# Mutating a minibinder against a DUF1330 protein

The target was a DUF1330 domain-containing protein from Actinomycetota.

Target sequence: MAALFIAQVQVDDADAYGAYSAAAGASIGTHSARPKAITDDPVVVEGSWHGPRTIVLEFDDVDAAKAWYYSDEYQEAKKLRESGVVVNAVIVPCF

Starting binder: NKLKEEIKKVLEEALKVAEEAIKKHKNPDLEFLRDVLAGLIQGGDFSEEAVKNFKRNVKDYYENGILDEEEFKEFIKLIEKLEILVKELKKEQ

Here is the predicted structure of the unmutated complex.
Amino acid sequence: MAALFIAQVQVDDADAYGAYSAAAGASIGTHSARPKAITDDPVVVEGSWHGPRTIVLEFDDVDAAKAWYYSDEYQEAKKLRESGVVVNAVIVPCF
Amino acid sequence: NKLKEEIKKVLEEALKVAEEAIKKHKNPDLEFLRDVLAGLIQGGDFSEEAVKNFKRNVKDYYENGILDEEEFKEFIKLIEKLEILVKELKKEQ
Repeated sequence: MAALFIAQVQVDDADAYGAYSAAAGASIGTHSARPKAITDDPVVVEGSWHGPRTIVLEFDDVDAAKAWYYSDEYQEAKKLRESGVVVNAVIVPCF
Repeated sequence: NKLKEEIKKVLEEALKVAEEAIKKHKNPDLEFLRDVLAGLIQGGDFSEEAVKNFKRNVKDYYENGILDEEEFKEFIKLIEKLEILVKELKKEQ
């Protein structure tokens, strides 16, 4: 069953986000991530939305998404966004 | 060694295609392709799986109208070179 990594990303420091994003690219390329949405302009239909940058990546299953997220490669990249970027993210199992 | 250098050169050509597409379309979805290519160049871990993943994403981007036909054809030509080179590199390892 596929899984979605869904992230709300607030970019307060564009240089930090750029560094993180470039470093994260190596981790993505080796883990079969499939981008489904990357937008700064999600259509908010109710409530408020953190971000506004919204990222949806598809993986083959929850275990694949976890393998990527907890990989040494991604966790090292993640350190570059510990300041100046605020992220809320979940892995959602799909049927 | 010479295969790895050739792979990096082809990846750098692909990176330029991605950067030009970003300038042309001003679409943040294209930043994903740039970042994957930059990461592959920096990491130096050239695998058949990484090339297959990139090819799938380029095809998806074209099918969804994010890449135009010229960009798609340029990417596919470079990806086909990468497929040959990474397969050859695997034989040396």

All structures and effects on binding were computed rather than measured, and may be mistaken.

## 1. Phe32 to Asp

The starting binder served as the template, the best design so far and the basis for each mutant and comparison. Its Phe32, in helix 2, packed against target Ile28, Pro35 and Ile38. With Asp here, predicted binding was far weaker. No reliable complex emerged, probably because a short, charged side chain suited this hydrophobic patch poorly.

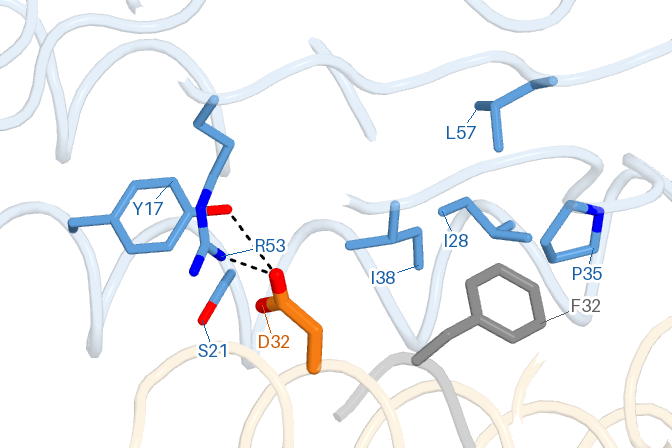
Binder Phe32 (gray) to Asp (orange), with target residues in blue, including Ile28, Pro35 and Ile38. Only one of the repeated predictions is pictured each time, with dashes for its possible hydrogen bonds; the text goes by what most predictions agree on, which may be fewer bonds.

## 2. Tyr61 to Gln

Gln replaced Tyr61 in binder helix 3, which rested on target Pro35. The mutant ranked far lower, and its placement was uncertain. Aromatic rings stack well against proline, and a flexible amide was presumably a poor substitute.

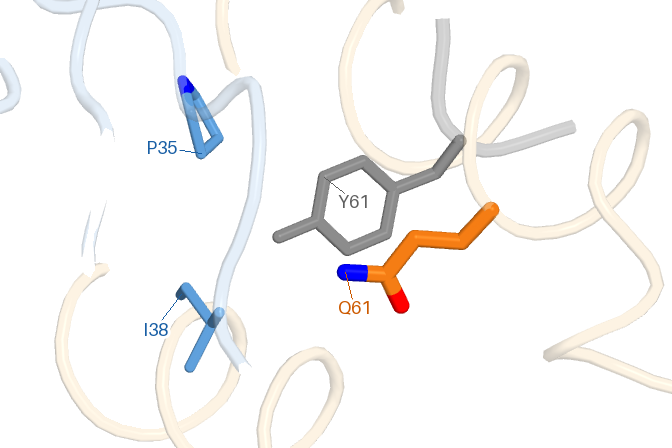
Binder Tyr61 to Gln, with target Pro35 and Ile38.

## 3. Pro28 to Val

Pro28, in binder helix 2, only grazed target Ile38 and Arg53. Mutating it to Val strengthened the modelled interaction, and this mutant became the template. Val28 packed against Ile38 and Thr39 on a target strand, while binder Asn53 gained a hydrogen bond to the backbone of target His31. The branched side chain likely covered the strand better than proline's compact ring.

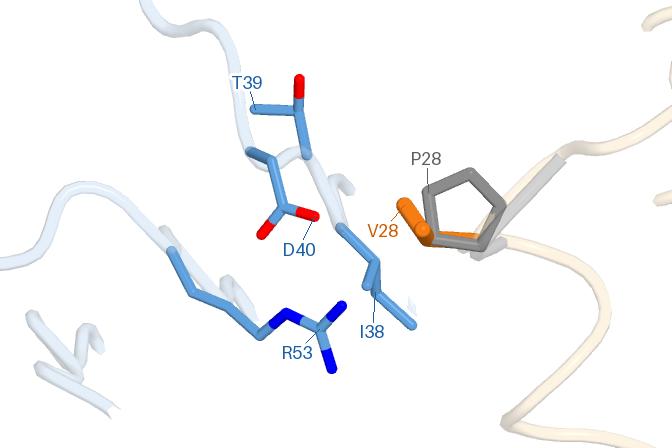
Binder Pro28 to Val, with target Ile38, Thr39, Asp40 and Arg53.

## 4. Asn53 to Tyr

Asn53, in binder helix 3, hydrogen-bonded to the target backbone at Gly29 and His31 and lay against target Ser32. Tyr in its place was predicted to diminish binding sharply. The mutant had no convincing docked position, suggesting that a bulky ring could not fit where the small amide had approached the backbone.

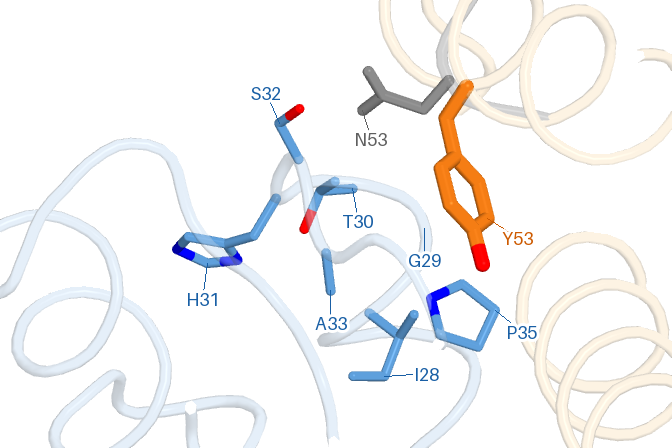
Binder Asn53 to Tyr, overlaid on the template's pose, with target Gly29, His31 and Ser32.

## 5. Val36 to Ile and Asn53 to Gly

Ile replaced Val36 in binder helix 2, which contacted target Ile28, and Gly replaced the hydrogen-bonding Asn53. Together they were expected to hurt badly, and no clear binding mode remained. Glycine may have cost hydrogen bonds and helix stability, or Ile may have crowded the interface; the effects could not be separated.

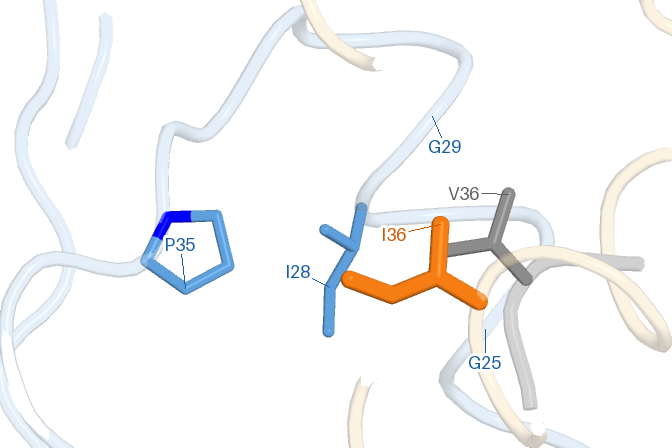
Binder Val36 to Ile, with target Gly25, Ile28, Gly29 and Pro35.

## 6. Asp45 to Val and Glu49 to Ile

Binder Asp45, in a loop, and Glu49, in helix 3, had no consistent target contacts. With Val and Ile in their places, predicted binding was stronger, and both entered the template.

Ile49 packed against target Thr30, and Val45 brushed target Ala26 and Thr30. Binder Leu40 also settled onto target Ala26. The binder gave up Asp35's packing with target Ala22, Val36's with target Ile28, and Asn53's bond to target His31. Extending the nonpolar surface along the target helix plausibly outweighed these losses, though neither mutation was tested alone.

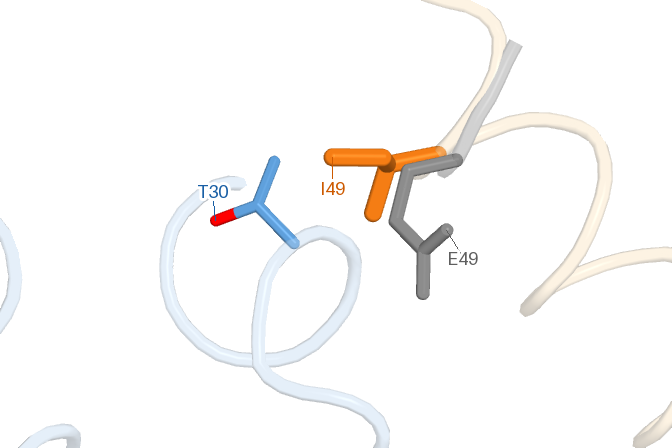
Binder Glu49 to Ile, with target Thr30.

## 7. Val28 to Asp and Val36 to Lys

Binder Val28, lying against target Ile38 and Thr39, became Asp, while Val36, skimming target Gly25, Ala26, Ile28 and Gly29, became Lys. The modelled interaction grew much weaker, with no dependable arrangement of the partners. Either charge could have been costly to bury against these largely nonpolar surfaces.

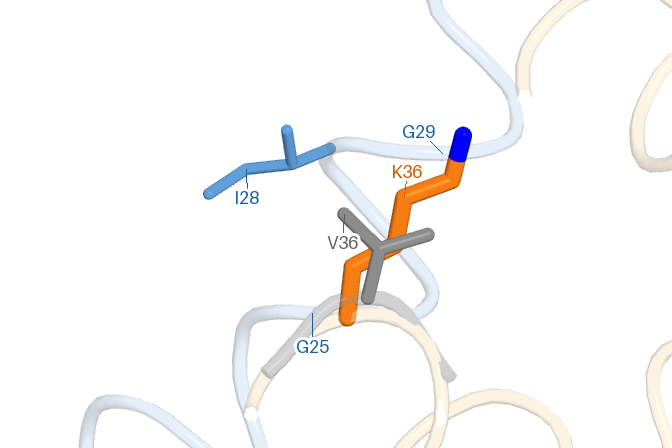
Binder Val36 to Lys, overlaid on the template's pose, with target Gly25, Ile28 and Gly29.

## 8. Ala38 to Lys

Ala38, in binder helix 2, made only glancing contact with target Ala22. The Lys mutant ranked far below the template and could not be placed reliably. So slight a contact did not explain the result, although a long, charged side chain may have lacked room.

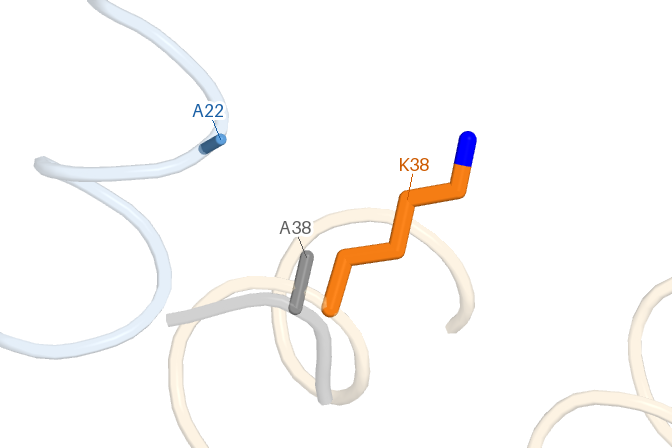
Binder Ala38 to Lys, with target Ala22.

## 9. Asp29 to Gln

Asp29, in binder helix 2, hydrogen-bonded to the backbone of target Ile38. Gln was predicted to boost binding and was carried forward. In this model it packed against Ile38 instead, and a backbone-to-backbone hydrogen bond formed between binder Gly39 and target Ala22. A longer, neutral side chain probably suited the hydrophobic isoleucine better.

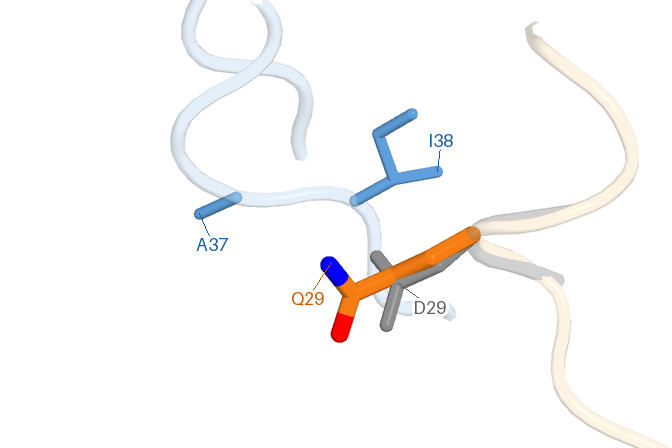
Binder Asp29 to Gln, with target Ala37 and Ile38.

## 10. Val36 to Phe and Leu40 to Val

In binder helix 2, Val36 lightly touched target Gly25, Ile28 and Gly29, and Leu40 now only grazed target Ala26. Changing them to Phe and Val, respectively, made predicted binding much weaker.

Phe36 packed against target Ile28, and Val40 still grazed Ala26. However, binder Asn53 and Asn57 lost their hydrogen bonds to the target backbone, and Tyr61 left target Pro35. The larger ring may have pushed helix 3 away, but shortening residue 40 could also have contributed.

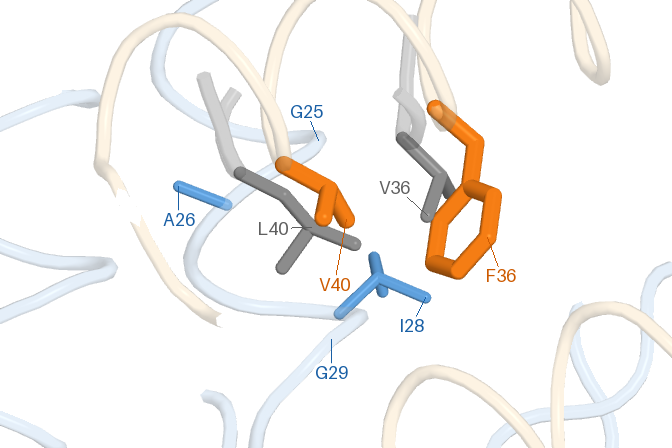
Binder Val36 to Phe and Leu40 to Val, with target Gly25, Ala26, Ile28 and Gly29.

## 11. Gly43 to Ala and Ala50 to Pro

Binder Gly43, in helix 2 without a regular target partner, became Ala, and Ala50, in helix 3 and just reaching target Gly29 and Thr30, became Pro. This mutant ranked higher and became the template. Ala43 brushed target Ala26, while Pro50 packed against target Thr30. Alanine may have steadied its helix, and proline, often tolerated near the start of a helix, may have improved the fit; their separate contributions were unknown.

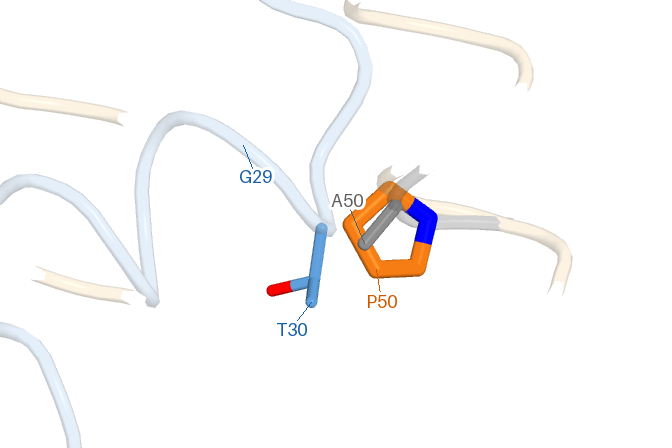
Binder Ala50 to Pro, with target Gly29 and Thr30.

## 12. Phe32 to Asp

In the updated template, binder Phe32 contacted target Leu57 as well as Ile28, Pro35 and Ile38. Asp was again expected to hurt severely and gave no trustworthy complex. The contacts gained elsewhere apparently could not replace this hydrophobic anchor.

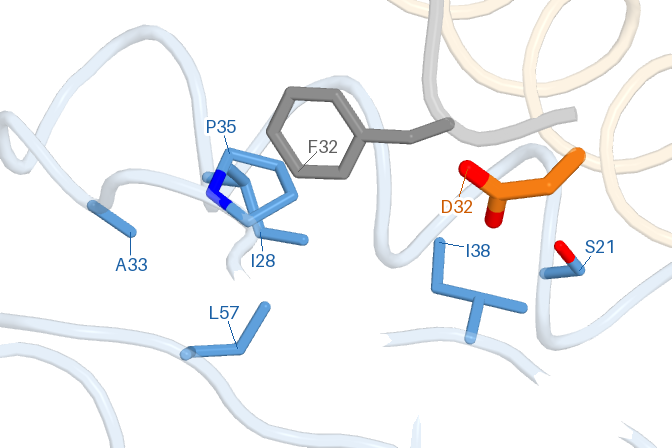
Binder Phe32 to Asp, with target Ile28, Pro35, Ile38 and Leu57.

## 13. Asp35 to Leu

Asp35, in binder helix 2, both packed against and hydrogen-bonded to target Ser21. Leu weakened the modelled interaction greatly, keeping the packing but not the bond.

Other contacts shifted too. Binder Leu40 moved from target Ala26 to Gly29, and Val28 and Ile49 lost their packing with target Thr39 and Thr30, respectively. Binder Val36 met target Ile28, and Asn53 bonded to the backbone of target Ala33. The Ser21 bond may therefore have helped keep the binder in register.

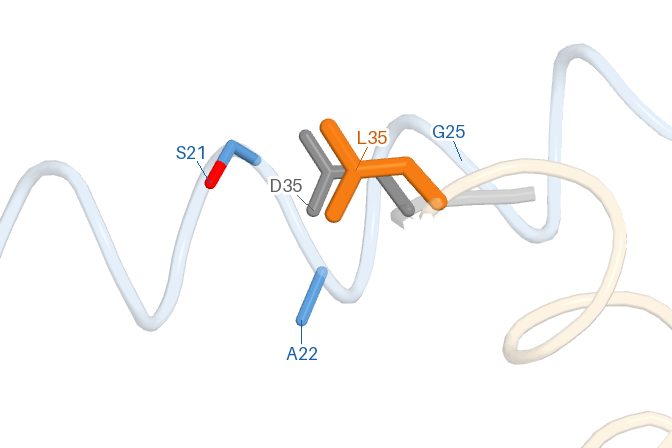
Binder Asp35 to Leu, with target Ser21, Ala22 and Gly25.

## 14. Asn57 to Asp

Asp replaced Asn57 in binder helix 3, which hydrogen-bonded to the backbone of Ala33 in a target loop. Predicted binding fell steeply. Asp57 merely grazed target Pro35. The salt bridge from binder Glu31 to target Arg53 disappeared, as did the packing of Leu40 and Ile49 against the target helix, although Asp35 regained target Ala22. Asn can donate a hydrogen bond to a backbone carbonyl whereas charged Asp cannot, a likely cause of the disruption.

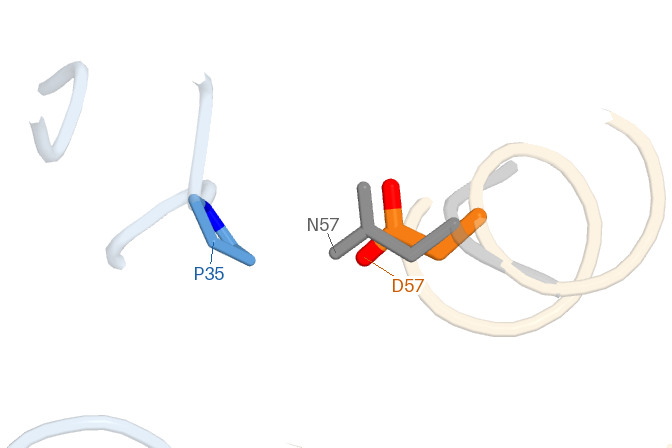
Binder Asn57 to Asp, with the template overlaid on the mutant's pose beside target Pro35.

## 15. Asp35 to Gly and Tyr61 to Arg

Binder Asp35, the partner of target Ser21, became Gly, and Tyr61, resting on target Pro35, became Arg. The pair ranked far lower, leaving the binding geometry unresolved. Losing either the hydrogen bond or the aromatic ring could have been responsible, consistent with mutants 13 and 2.

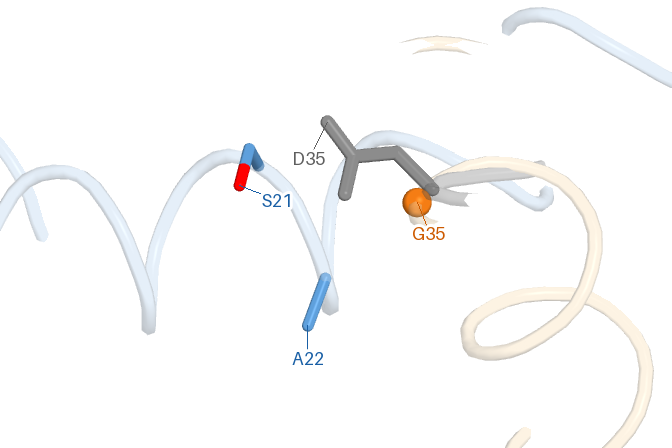
Binder Asp35 to Gly, with target Ser21 and Ala22.

## 16. Leu40 to Val

Binder Leu40, packed against target Ala26 in this template, was changed to Val on its own. The mutation was predicted to diminish binding greatly. Val40 contacted target Gly29 instead. Binder Asp35, Val36 and Val45 gained packing along the target helix, but Gln29 lost its packing with target Ile38, Asn53 its packing with target Ser32, and Glu31 its salt bridge. The shorter side chain, also less favorable in helices, may have tilted the binder.

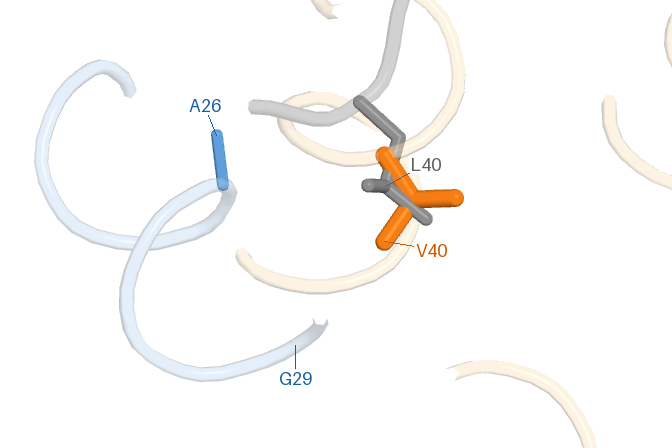
Binder Leu40 to Val, with target Ala26 and Gly29.

## 17. Asn53 to Tyr

Binder Asn53 still hydrogen-bonded to the backbone of target Gly29 and lay against target Ser32. With Tyr, the modelled interaction was far weaker. As in mutant 4, no well-defined complex formed, suggesting that this site still needed a small polar side chain.

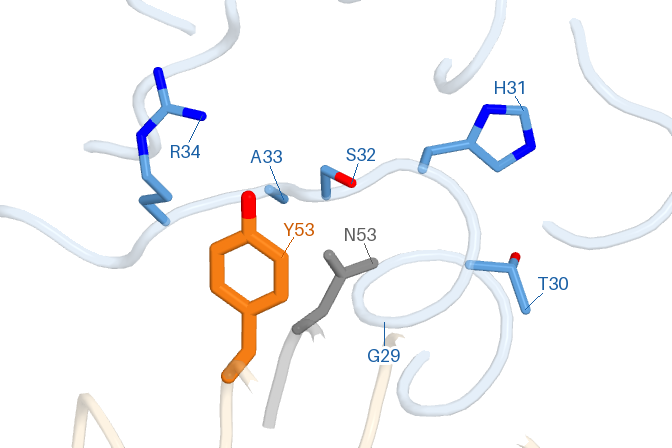
Binder Asn53 to Tyr, with target Gly29 through Arg34.

## 18. Asp35 to Leu and Arg56 to Phe

Leu replaced binder Asp35, which bonded to target Ser21, and Phe replaced Arg56 in binder helix 3, which hydrogen-bonded to target Ser32 and packed against target Arg34 despite their like charges. The combination was expected to hurt substantially, and the binder found no reliable position. Leu35 alone had already ranked far lower, so the effect of Phe56 remained unclear.

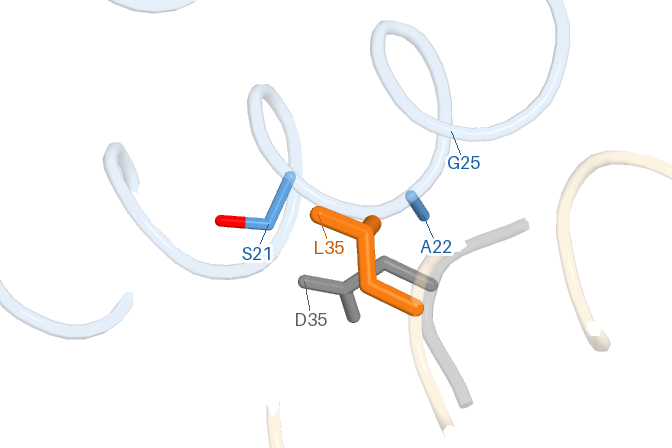
Binder Asp35 to Leu, with target Ser21, Ala22 and Gly25.

## What the predictions favored

Mutant 11 was the best design overall, ranking far above the start with a confidently predicted interface. It carried Pro28 to Val, Asp29 to Gln, Gly43 to Ala, Asp45 to Val, Glu49 to Ile and Ala50 to Pro.

Final binder: NKLKEEIKKVLEEALKVAEEAIKKHKNVQLEFLRDVLAGLIQAGVFSEIPVKNFKRNVKDYYENGILDEEEFKEFIKLIEKLEILVKELKKEQ

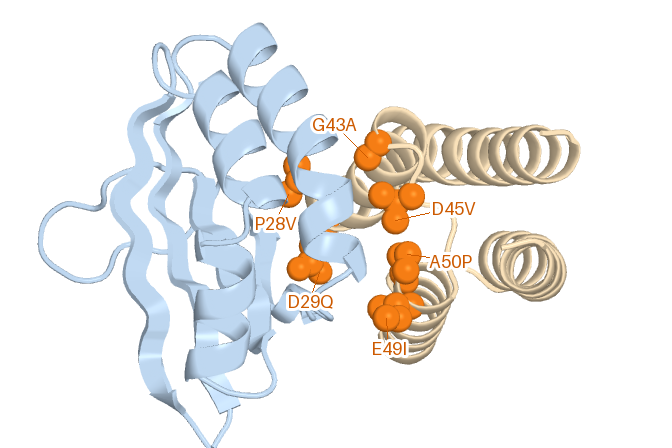
The final complex, with the target pale blue, the binder pale orange and side chains that differ from the start as orange spheres.

The predictions favored aromatic rings at binder positions 32 and 61, with Phe32 on target Ile28, Pro35, Ile38 and Leu57, and Tyr61 on Pro35. Neutral Val28 and Gln29 covered the target strand around Ile38, with Gln29 also bonding to its backbone in the final model. Along the target helix, nonpolar side chains were preferred: Leu40 against target Ala26, and Ile49 and Pro50, each tested only alongside another mutation, against target Thr30.

The favored polar contacts joined binder Asp35 to target Ser21, and Asn53 and Asn57 to the target backbone at Gly29 and Ala33. Binder Glu31 and Arg56 reached target Arg53 and Ser32, respectively, though neither was tested alone.

The predictions argued against replacing the aromatic rings with polar groups, removing the hydrogen bonds at binder positions 35, 53 and 57, shortening Leu40, or putting Lys at 38. On the less certain evidence of double mutants, they also favored keeping binder position 28 uncharged and position 36 no larger than Val.